Client: The target is 4a-hydroxytetrahydrobiopterin dehydratase from Bacteroidota.

Target sequence: MWSETNNKLERTFEFKDFKESIAFIQLVAFAAEKMDHHPEIYNLYNKVELKLCTHSAGDTITAKDKKLAAEIDVIYDGHFNNGK

Starting antibody Fv: VH: QVQLLESGGKLVKPGGSLRLSCAASGFKIKKYLLIWIRQAPGKGLEWISYIYEGEGLIIYADSLMGRFTISRDNAKNSLYLQMNSLRTEDTAVYYCARAADQFSSSFGFNDAIAHWGQGTLVTVSS VL: DIVMTQSPLSLPVTPGEPASISCRSSQSLVDSNGYASLEWYLQKPGQSPQLLIYLVSNRFSGVPDRFSGSGSGTDFTLKISRVEAEDAGVYYCMQTFFKTSTFGGGTKVEIK

Co-folded model of the target and the binder:
Amino acid sequence: MWSETNNKLERTFEFKDFKESIAFIQLVAFAAEKMDHHPEIYNLYNKVELKLCTHSAGDTITAKDKKLAAEIDVIYDGHFNNGK
Amino acid sequence: QVQLLESGGKLVKPGGSLRLSCAASGFKIKKYLLIWIRQAPGKGLEWISYIYEGEGLIIYADSLMGRFTISRDNAKNSLYLQMNSLRTEDTAVYYCARAADQFSSSFGFNDAIAHWGQGTLVTVSS
Amino acid sequence: DIVMTQSPLSLPVTPGEPASISCRSSQSLVDSNGYASLEWYLQKPGQSPQLLIYLVSNRFSGVPDRFSGSGSGTDFTLKISRVEAEDAGVYYCMQTFFKTSTFGGGTKVEIK
């Protein structure tokens, strides 16, 4: 679940292994490029931490962040969160 | 046919609690942004909260001060608003709503409110 | 906190004449790609609100072409080229650009 911290939306995702975490990051990258709106991405082995904010609006949360978060959730549920 | 039907509005005393329900049909609520909006008698519209598709990112209006909780039950295709510590200024018609399908390019996403229920009246009075 | 200011508060109009409603935001609603998340709604007497315009200038499905929206930055306008009796009601602008969303205070259009 996304949380609000320091004017950003943040979520950490866990995967089976490094290969799956990288595949997830690549799918997120396609969504980000389509929206022309990009997250901060941190990856350590099977964990991916994403942070979203809008710099052009004064480093705050906007509709772009909310929509990208929702799209990222759809990616995770559709490809990596089987059985949920 | 997209439909939203609010229920549960009634007279309550200040300090009381009330849960509003919104039954959705014609779409899956997990797939769409859902919204609560209210309108005090003779006043304008006030946005209350969003619950987004997917994992359900939730955003509240600052004025609620944590007294209201939005939730959904995907299996029952229903949206809820739990209202606690009610005040007389919470007296309003409460609308359940859903965002439009996205019509713009990937750069122009929006949260426009295309489908509105008929509203349910909550009266907070001694 | 984003404040949305509408003017006029009340607008009496003769049928067949044009009408213009202003909405001003306290901060720019335009993103880096030039899109602004600004909507217009109409609430007819005794009815739920209905969406008229999204993303400043796009008419929602079924909205007559006499309605048009324009503007950028902080200043936005809804125009009705020829007001009809069914257009009576309260018009609201709404920003959906920031984390929290804000309606304007409303403009009541009355048919004389």

Consultant: Every structure and outcome here comes from computational prediction, and none has been measured in an assay.

Client: Numbering sequentially along the heavy chain (HC) and light chain (LC), what does the first trial, HC Glu55Ser in CDR-H2, do?

Consultant: It is predicted to stabilize the complex. Glu55 lies against target Arg11 and Asp73, with its negative charge close to Asp77. Serine instead hydrogen-bonds to Asp77 through both side chain and backbone, and the HC Gly56 backbone gains a bond to Asp73. Relieving repulsion beside this acidic patch probably helps. This design becomes the template, the running best on which further mutations are made.

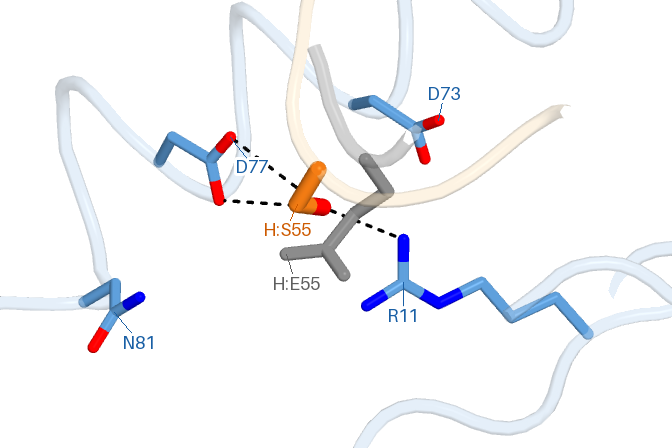
HC Glu55Ser near target Arg11, Asp73 and Asp77, with the old side chain gray, the new one orange and target residues blue. These views use one predicted model apiece and draw its polar contacts as dashes; the text goes by what most predictions agree on, which may be fewer bonds.

Client: What about LC Asn33Ser with LC Phe98Leu?

Consultant: The pair is predicted to destabilize the complex greatly. In the template, Asn33 in CDR-L1 only grazes target Asp36 and Lys64, while Phe98 in CDR-L3 rests on Thr60 and bonds to Lys66 through its backbone. The variant cannot be placed reliably, so neither mutation can be singled out. The template stays.

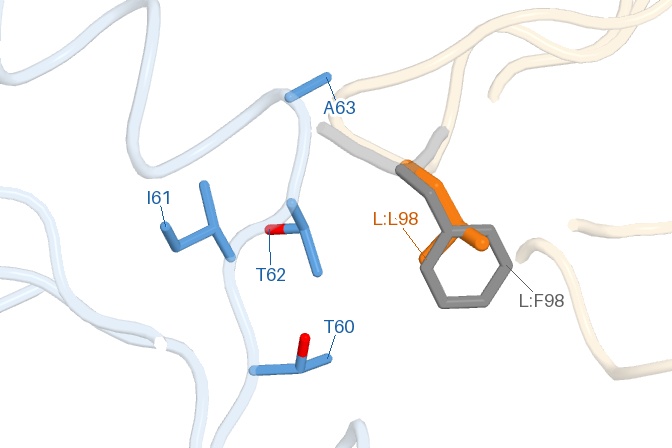
LC Phe98Leu beside target Thr60, Ile61, Thr62 and Ala63.

Client: And LC Phe97Asp, in CDR-L3?

Consultant: The prediction is a less stable complex, so it is dropped. The backbone bond to target Ala63 survives, but the ring's packing against Ala57 and Thr62 disappears. Elsewhere, HC Phe103 gains contact with Ala70, while HC Tyr52, Glu53 and Ser55 each lose an interaction. A short, charged side chain seems a poor cover for this target loop.

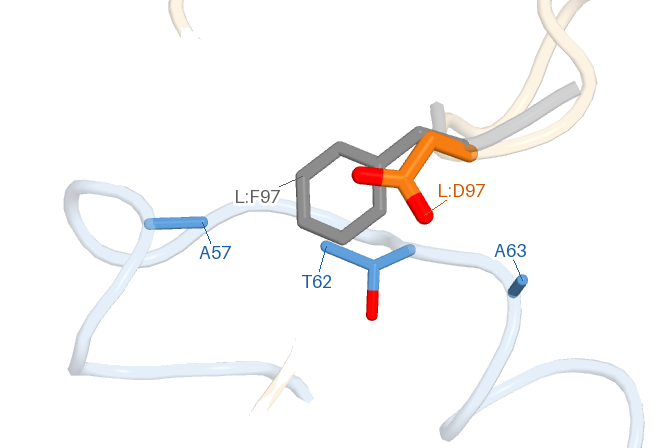
LC Phe97Asp with target Ala57, Thr62 and Ala63.

Client: How does HC Leu57Pro fare together with LC Asp31Asn?

Consultant: A large destabilization is predicted, with no trustworthy pose, and both are discarded. In the template, Leu57 nestles against target Trp2, Leu9 and Lys66, and Asp31 lies against Lys64. Proline could distort CDR-H2 and remove hydrophobic contact, while asparagine gives up a charge complementary to lysine. Either could be responsible.

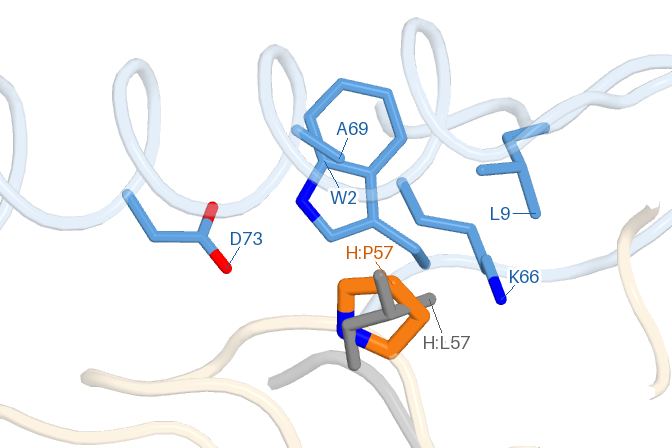
HC Leu57Pro among target Trp2, Leu9, Lys66, Ala69 and Asp73.

Client: What happens with LC Phe97Tyr?

Consultant: This mutation is predicted to stabilize the complex and joins the template. Tyrosine keeps the Thr62 packing and the backbone bond to target Ala63, though it loses Ala57, and HC Phe109 gains contact with Lys64. Set beside aspartate, this suggests that an aromatic ring over Thr62 matters. The hydroxyl has no evident partner, so the contacts don't fully explain the gain.

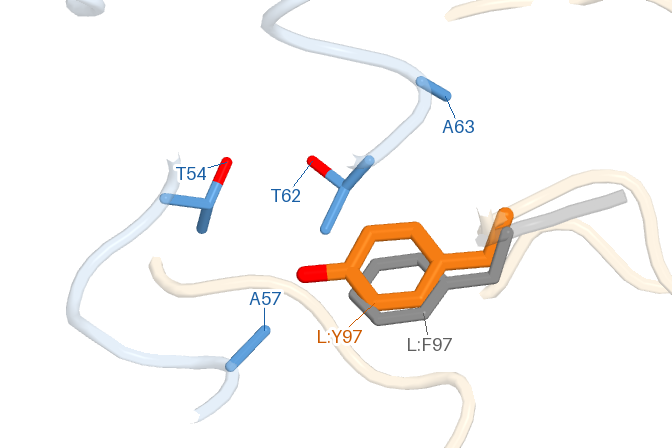
LC Phe97Tyr near target Thr54, Ala57, Thr62 and Ala63.

Client: Suppose LC Tyr97Arg is combined with LC Lys99Asn.

Consultant: Together they are predicted to destabilize the complex severely, and neither is kept. Arginine retains the backbone bond to target Ala63 but leaves Thr62 uncovered. Asn99 replaces lysine's salt bridge to Glu4 with a hydrogen bond, preserving the backbone bonds to Ile61 and Lys66. HC Ile59 and LC Phe98 also lose their packing. Backbone bonds alone appear insufficient, though the two mutations can't be separated.

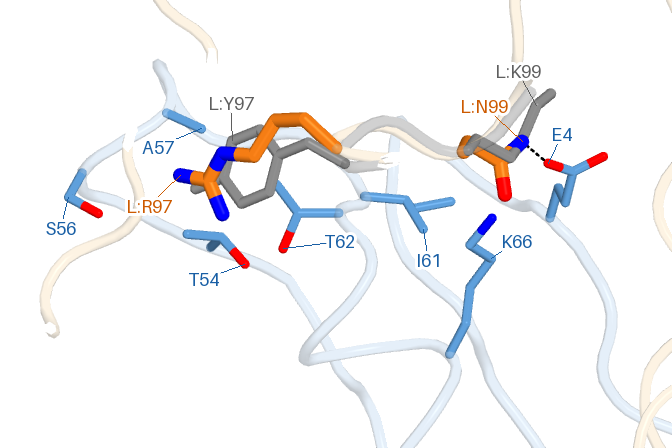
LC Tyr97Arg and Lys99Asn with target Glu4, Ala57, Ile61, Thr62 and Lys66.

Client: What of HC Phe107Ile plus LC Lys99Ala?

Consultant: The complex is predicted to be far less stable, so the template stands. Phe107 in CDR-H3 lies on target Met35 and Asp36, whereas isoleucine finds no consistent contact. Ala99 still holds Ile61 but loses Glu4 and the backbone bond to Lys66. Two separate patches thin out at once, and either may account for the loss.

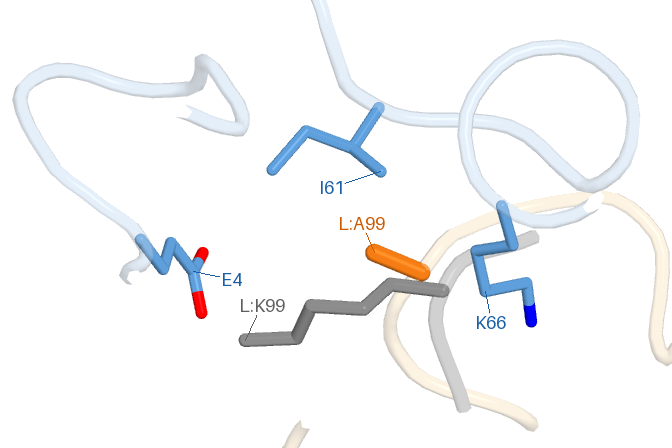
LC Lys99Ala beside target Glu4, Ile61 and Lys66.

Client: What does HC Ser55Arg do?

Consultant: It is predicted to destabilize the complex and is set aside. Serine's backbone hydrogen-bonds to target Asp77, while arginine merely leans on that residue, forming no salt bridge despite the opposite charge. With both glutamate and arginine trailing serine, a small side chain seems to suit this spot.

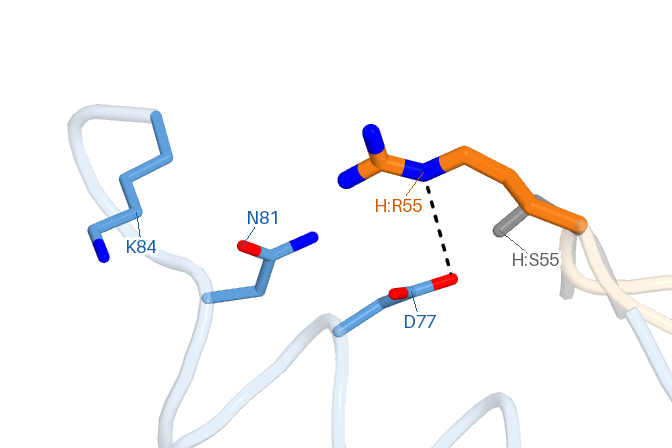
HC Ser55Arg near target Asp77, Asn81 and Lys84.

Client: And HC Ile59Gln, also in CDR-H2?

Consultant: This one is predicted to destabilize the complex sharply and is not adopted. Isoleucine packs against target Lys66, and with glutamine no reliable pose emerges. Lysine has a long hydrocarbon stem, which a branched nonpolar residue probably covers better than a flexible amide can.

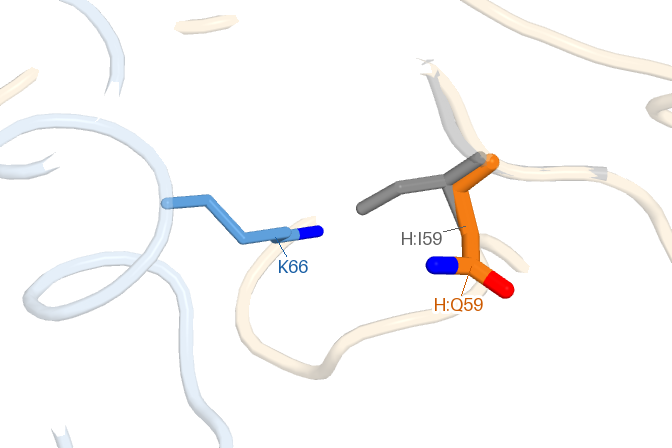
HC Ile59Gln beside target Lys66, with the variant overlaid on the earlier design's pose.

Client: How about HC Gly56Phe?

Consultant: Destabilization is predicted, so glycine stays. Its backbone bonds to target Trp2 and Asp73. Phenylalanine keeps the Trp2 bond and touches Met1, Arg11, Asp73 and Asp77, but gives up the Asp73 bond. Pressing a nonpolar ring onto mostly charged residues is probably a poor trade, and the loop may also need glycine's flexibility.

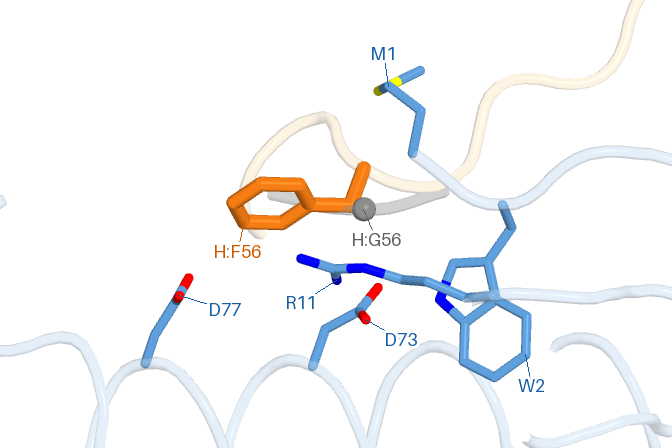
HC Gly56Phe among target Met1, Trp2, Arg11, Asp73 and Asp77.

Client: What comes of HC Glu53Pro with LC Lys99Leu?

Consultant: The combination is predicted to stabilize the complex, and both mutations enter the template. Glu53 only brushes the target helix around Ala70, as does proline. Leu99 gives up the Glu4 salt bridge but still packs against Glu4 and Ile61, keeps both backbone bonds and adds packing on Lys66.

In CDR-H3, Phe103 gains target Ala70 and Ser105 gains Met35 and Glu71, while Phe109 loses Met35 and Lys64. HC Tyr52 also leaves Lys66. Leucine may cover the lysine stem well, and proline may stiffen CDR-H2, but the credit belongs to the pair.

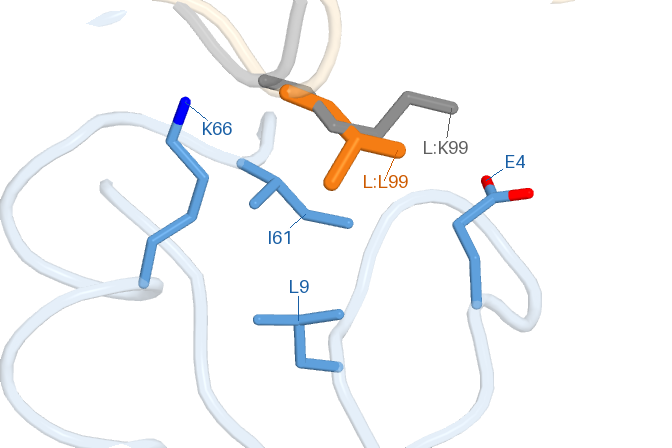
LC Lys99Leu with target Glu4, Leu9, Ile61 and Lys66.

Client: What if HC Tyr52Ser accompanies LC Phe98Leu?

Consultant: That is predicted to destabilize the complex heavily, leaving no dependable pose, and the template is unchanged. The mutations remove rings that sit on target Ala70 and Thr60, respectively. Both trials containing Phe98Leu fare badly, which casts suspicion on it, but it never appears alone.

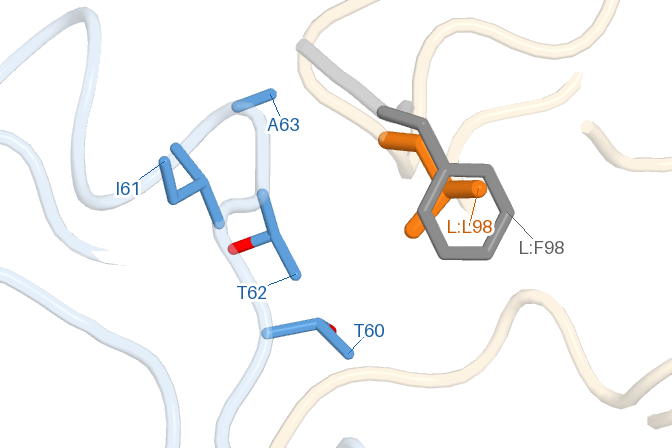
LC Phe98Leu next to target Thr60, Ile61, Thr62 and Ala63.

Client: And HC Ser55Arg paired with HC Gln102Asp?

Consultant: The pair is predicted to lower the complex's stability and is dropped. Ser55 now only skims target Met1, and arginine makes a backbone bond to Asp77. Position 102 in CDR-H3 has no lasting contact either way. HC Tyr52 regains Lys66, but HC Ser105 loses Met35 and Glu71. The result fits arginine's earlier showing, although Asp102 may contribute.

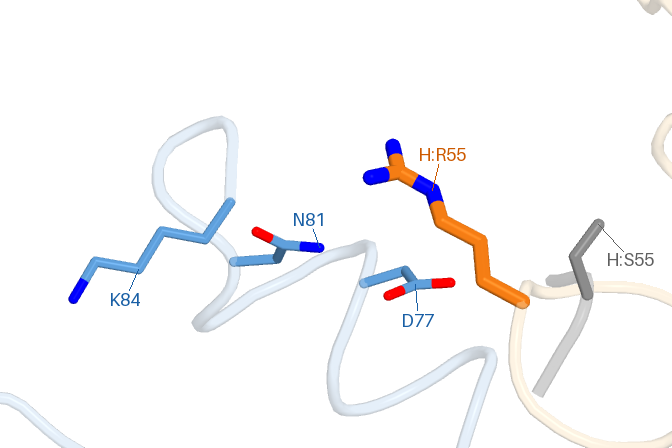
HC Ser55Arg alongside target Asp77, Asn81 and Lys84.

Client: What does HC Ser104Phe do in CDR-H3?

Consultant: It is predicted to destabilize the complex, so it is not carried forward. Serine makes no consistent contact, while phenylalanine reaches target Glu71 and Val74. HC Tyr52 again picks up Lys66, but neighboring Ser105 loses Met35 and Glu71. The ring may displace existing contacts as it makes its own.

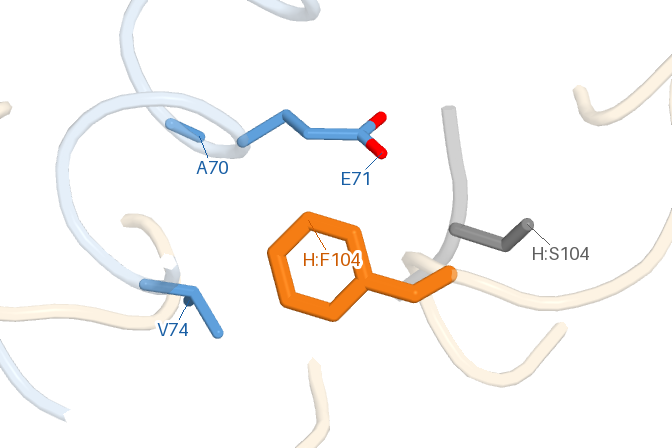
HC Ser104Phe against target Ala70, Glu71 and Val74.

Client: And HC Ser104Phe together with LC Ser37Phe?

Consultant: Predicted stability is essentially unchanged, and the template stays. Phe104 touches target Glu71, and Phe37 in CDR-L1 reaches Ala63, where serine had no regular contact. HC Phe107 gains Lys34, while HC Ser105 loses both partners again. These additions may offset the cost of Phe104.

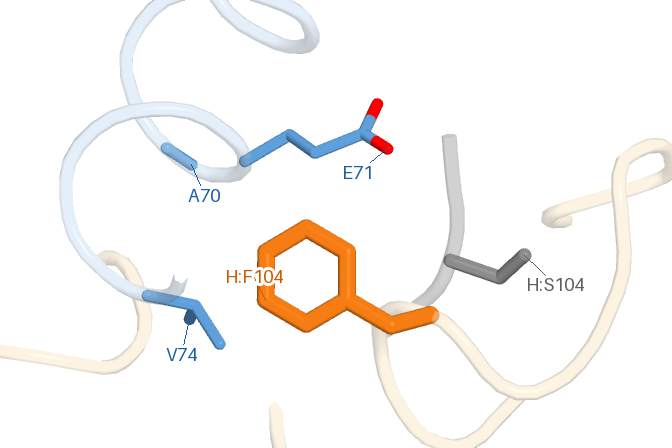
HC Ser104Phe near target Ala70, Glu71 and Val74.

Client: What about LC Ser37Phe alone?

Consultant: It is predicted neither to stabilize nor to destabilize the complex appreciably, and is left out. The ring meets target Ala63, and HC Asp111 gains a salt bridge to Lys67. The contacts don't explain why this brings no benefit.

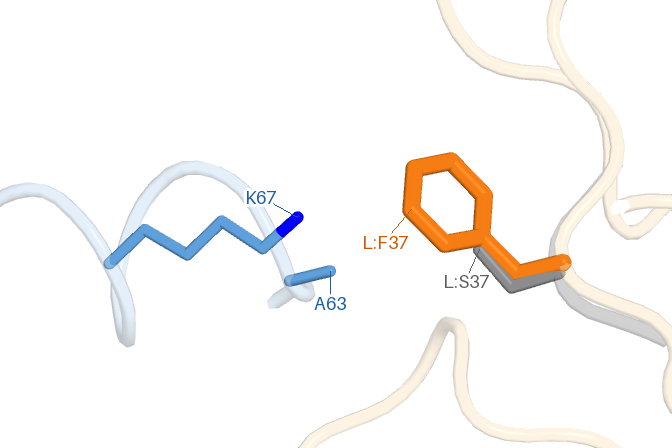
LC Ser37Phe with target Ala63 and Lys67.

Client: Which design is best overall?

Consultant: The one carrying HC Glu53Pro, HC Glu55Ser, LC Phe97Tyr and LC Lys99Leu. Its modelled interface is confident, and its complex is predicted to be far more stable than the starting one.

Final sequence: VH: QVQLLESGGKLVKPGGSLRLSCAASGFKIKKYLLIWIRQAPGKGLEWISYIYPGSGLIIYADSLMGRFTISRDNAKNSLYLQMNSLRTEDTAVYYCARAADQFSSSFGFNDAIAHWGQGTLVTVSS VL: DIVMTQSPLSLPVTPGEPASISCRSSQSLVDSNGYASLEWYLQKPGQSPQLLIYLVSNRFSGVPDRFSGSGSGTDFTLKISRVEAEDAGVYYCMQTYFLTSTFGGGTKVEIK

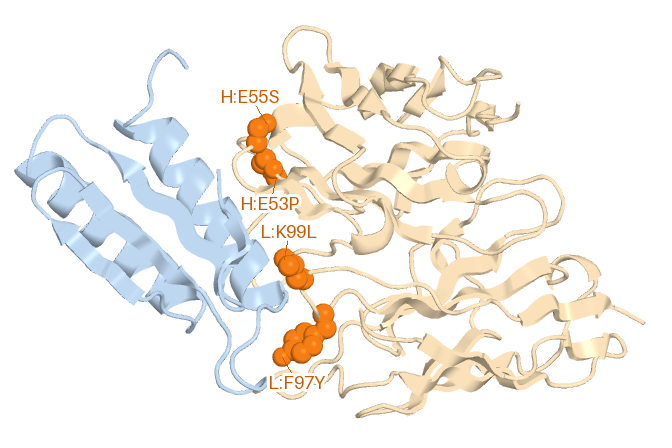
The whole final complex, with the target pale blue, the binder pale orange and side chains that differ from the start as orange spheres.

Client: So what does this target want from a binder?

Consultant: The predictions favor nonpolar side chains around target Lys66, supplied by HC Leu57, HC Ile59 and LC Leu99. Along the target loop leading into that helix, they favor an aromatic at LC 97, preferably tyrosine, with CDR-L3 backbone bonds to Ile61, Ala63 and Lys66. LC Phe98 on Thr60 and HC Tyr52 on Ala70 look worth keeping, though that evidence comes from paired mutations, as it does for HC Leu57, HC Pro53 and LC Leu99. HC Phe103, Ser105 and Phe109 cover the target around Lys67 and Glu71, and LC Asp31 and Ser32 meet Lys64.

Near target Asp73 and Asp77, the predictions favor small residues: serine at HC 55 and glycine at HC 56. They disfavor long charged side chains at HC 55, aspartate at LC 97, glutamine at HC 59, and bulky rings added at HC 56 or, on its own, HC 104.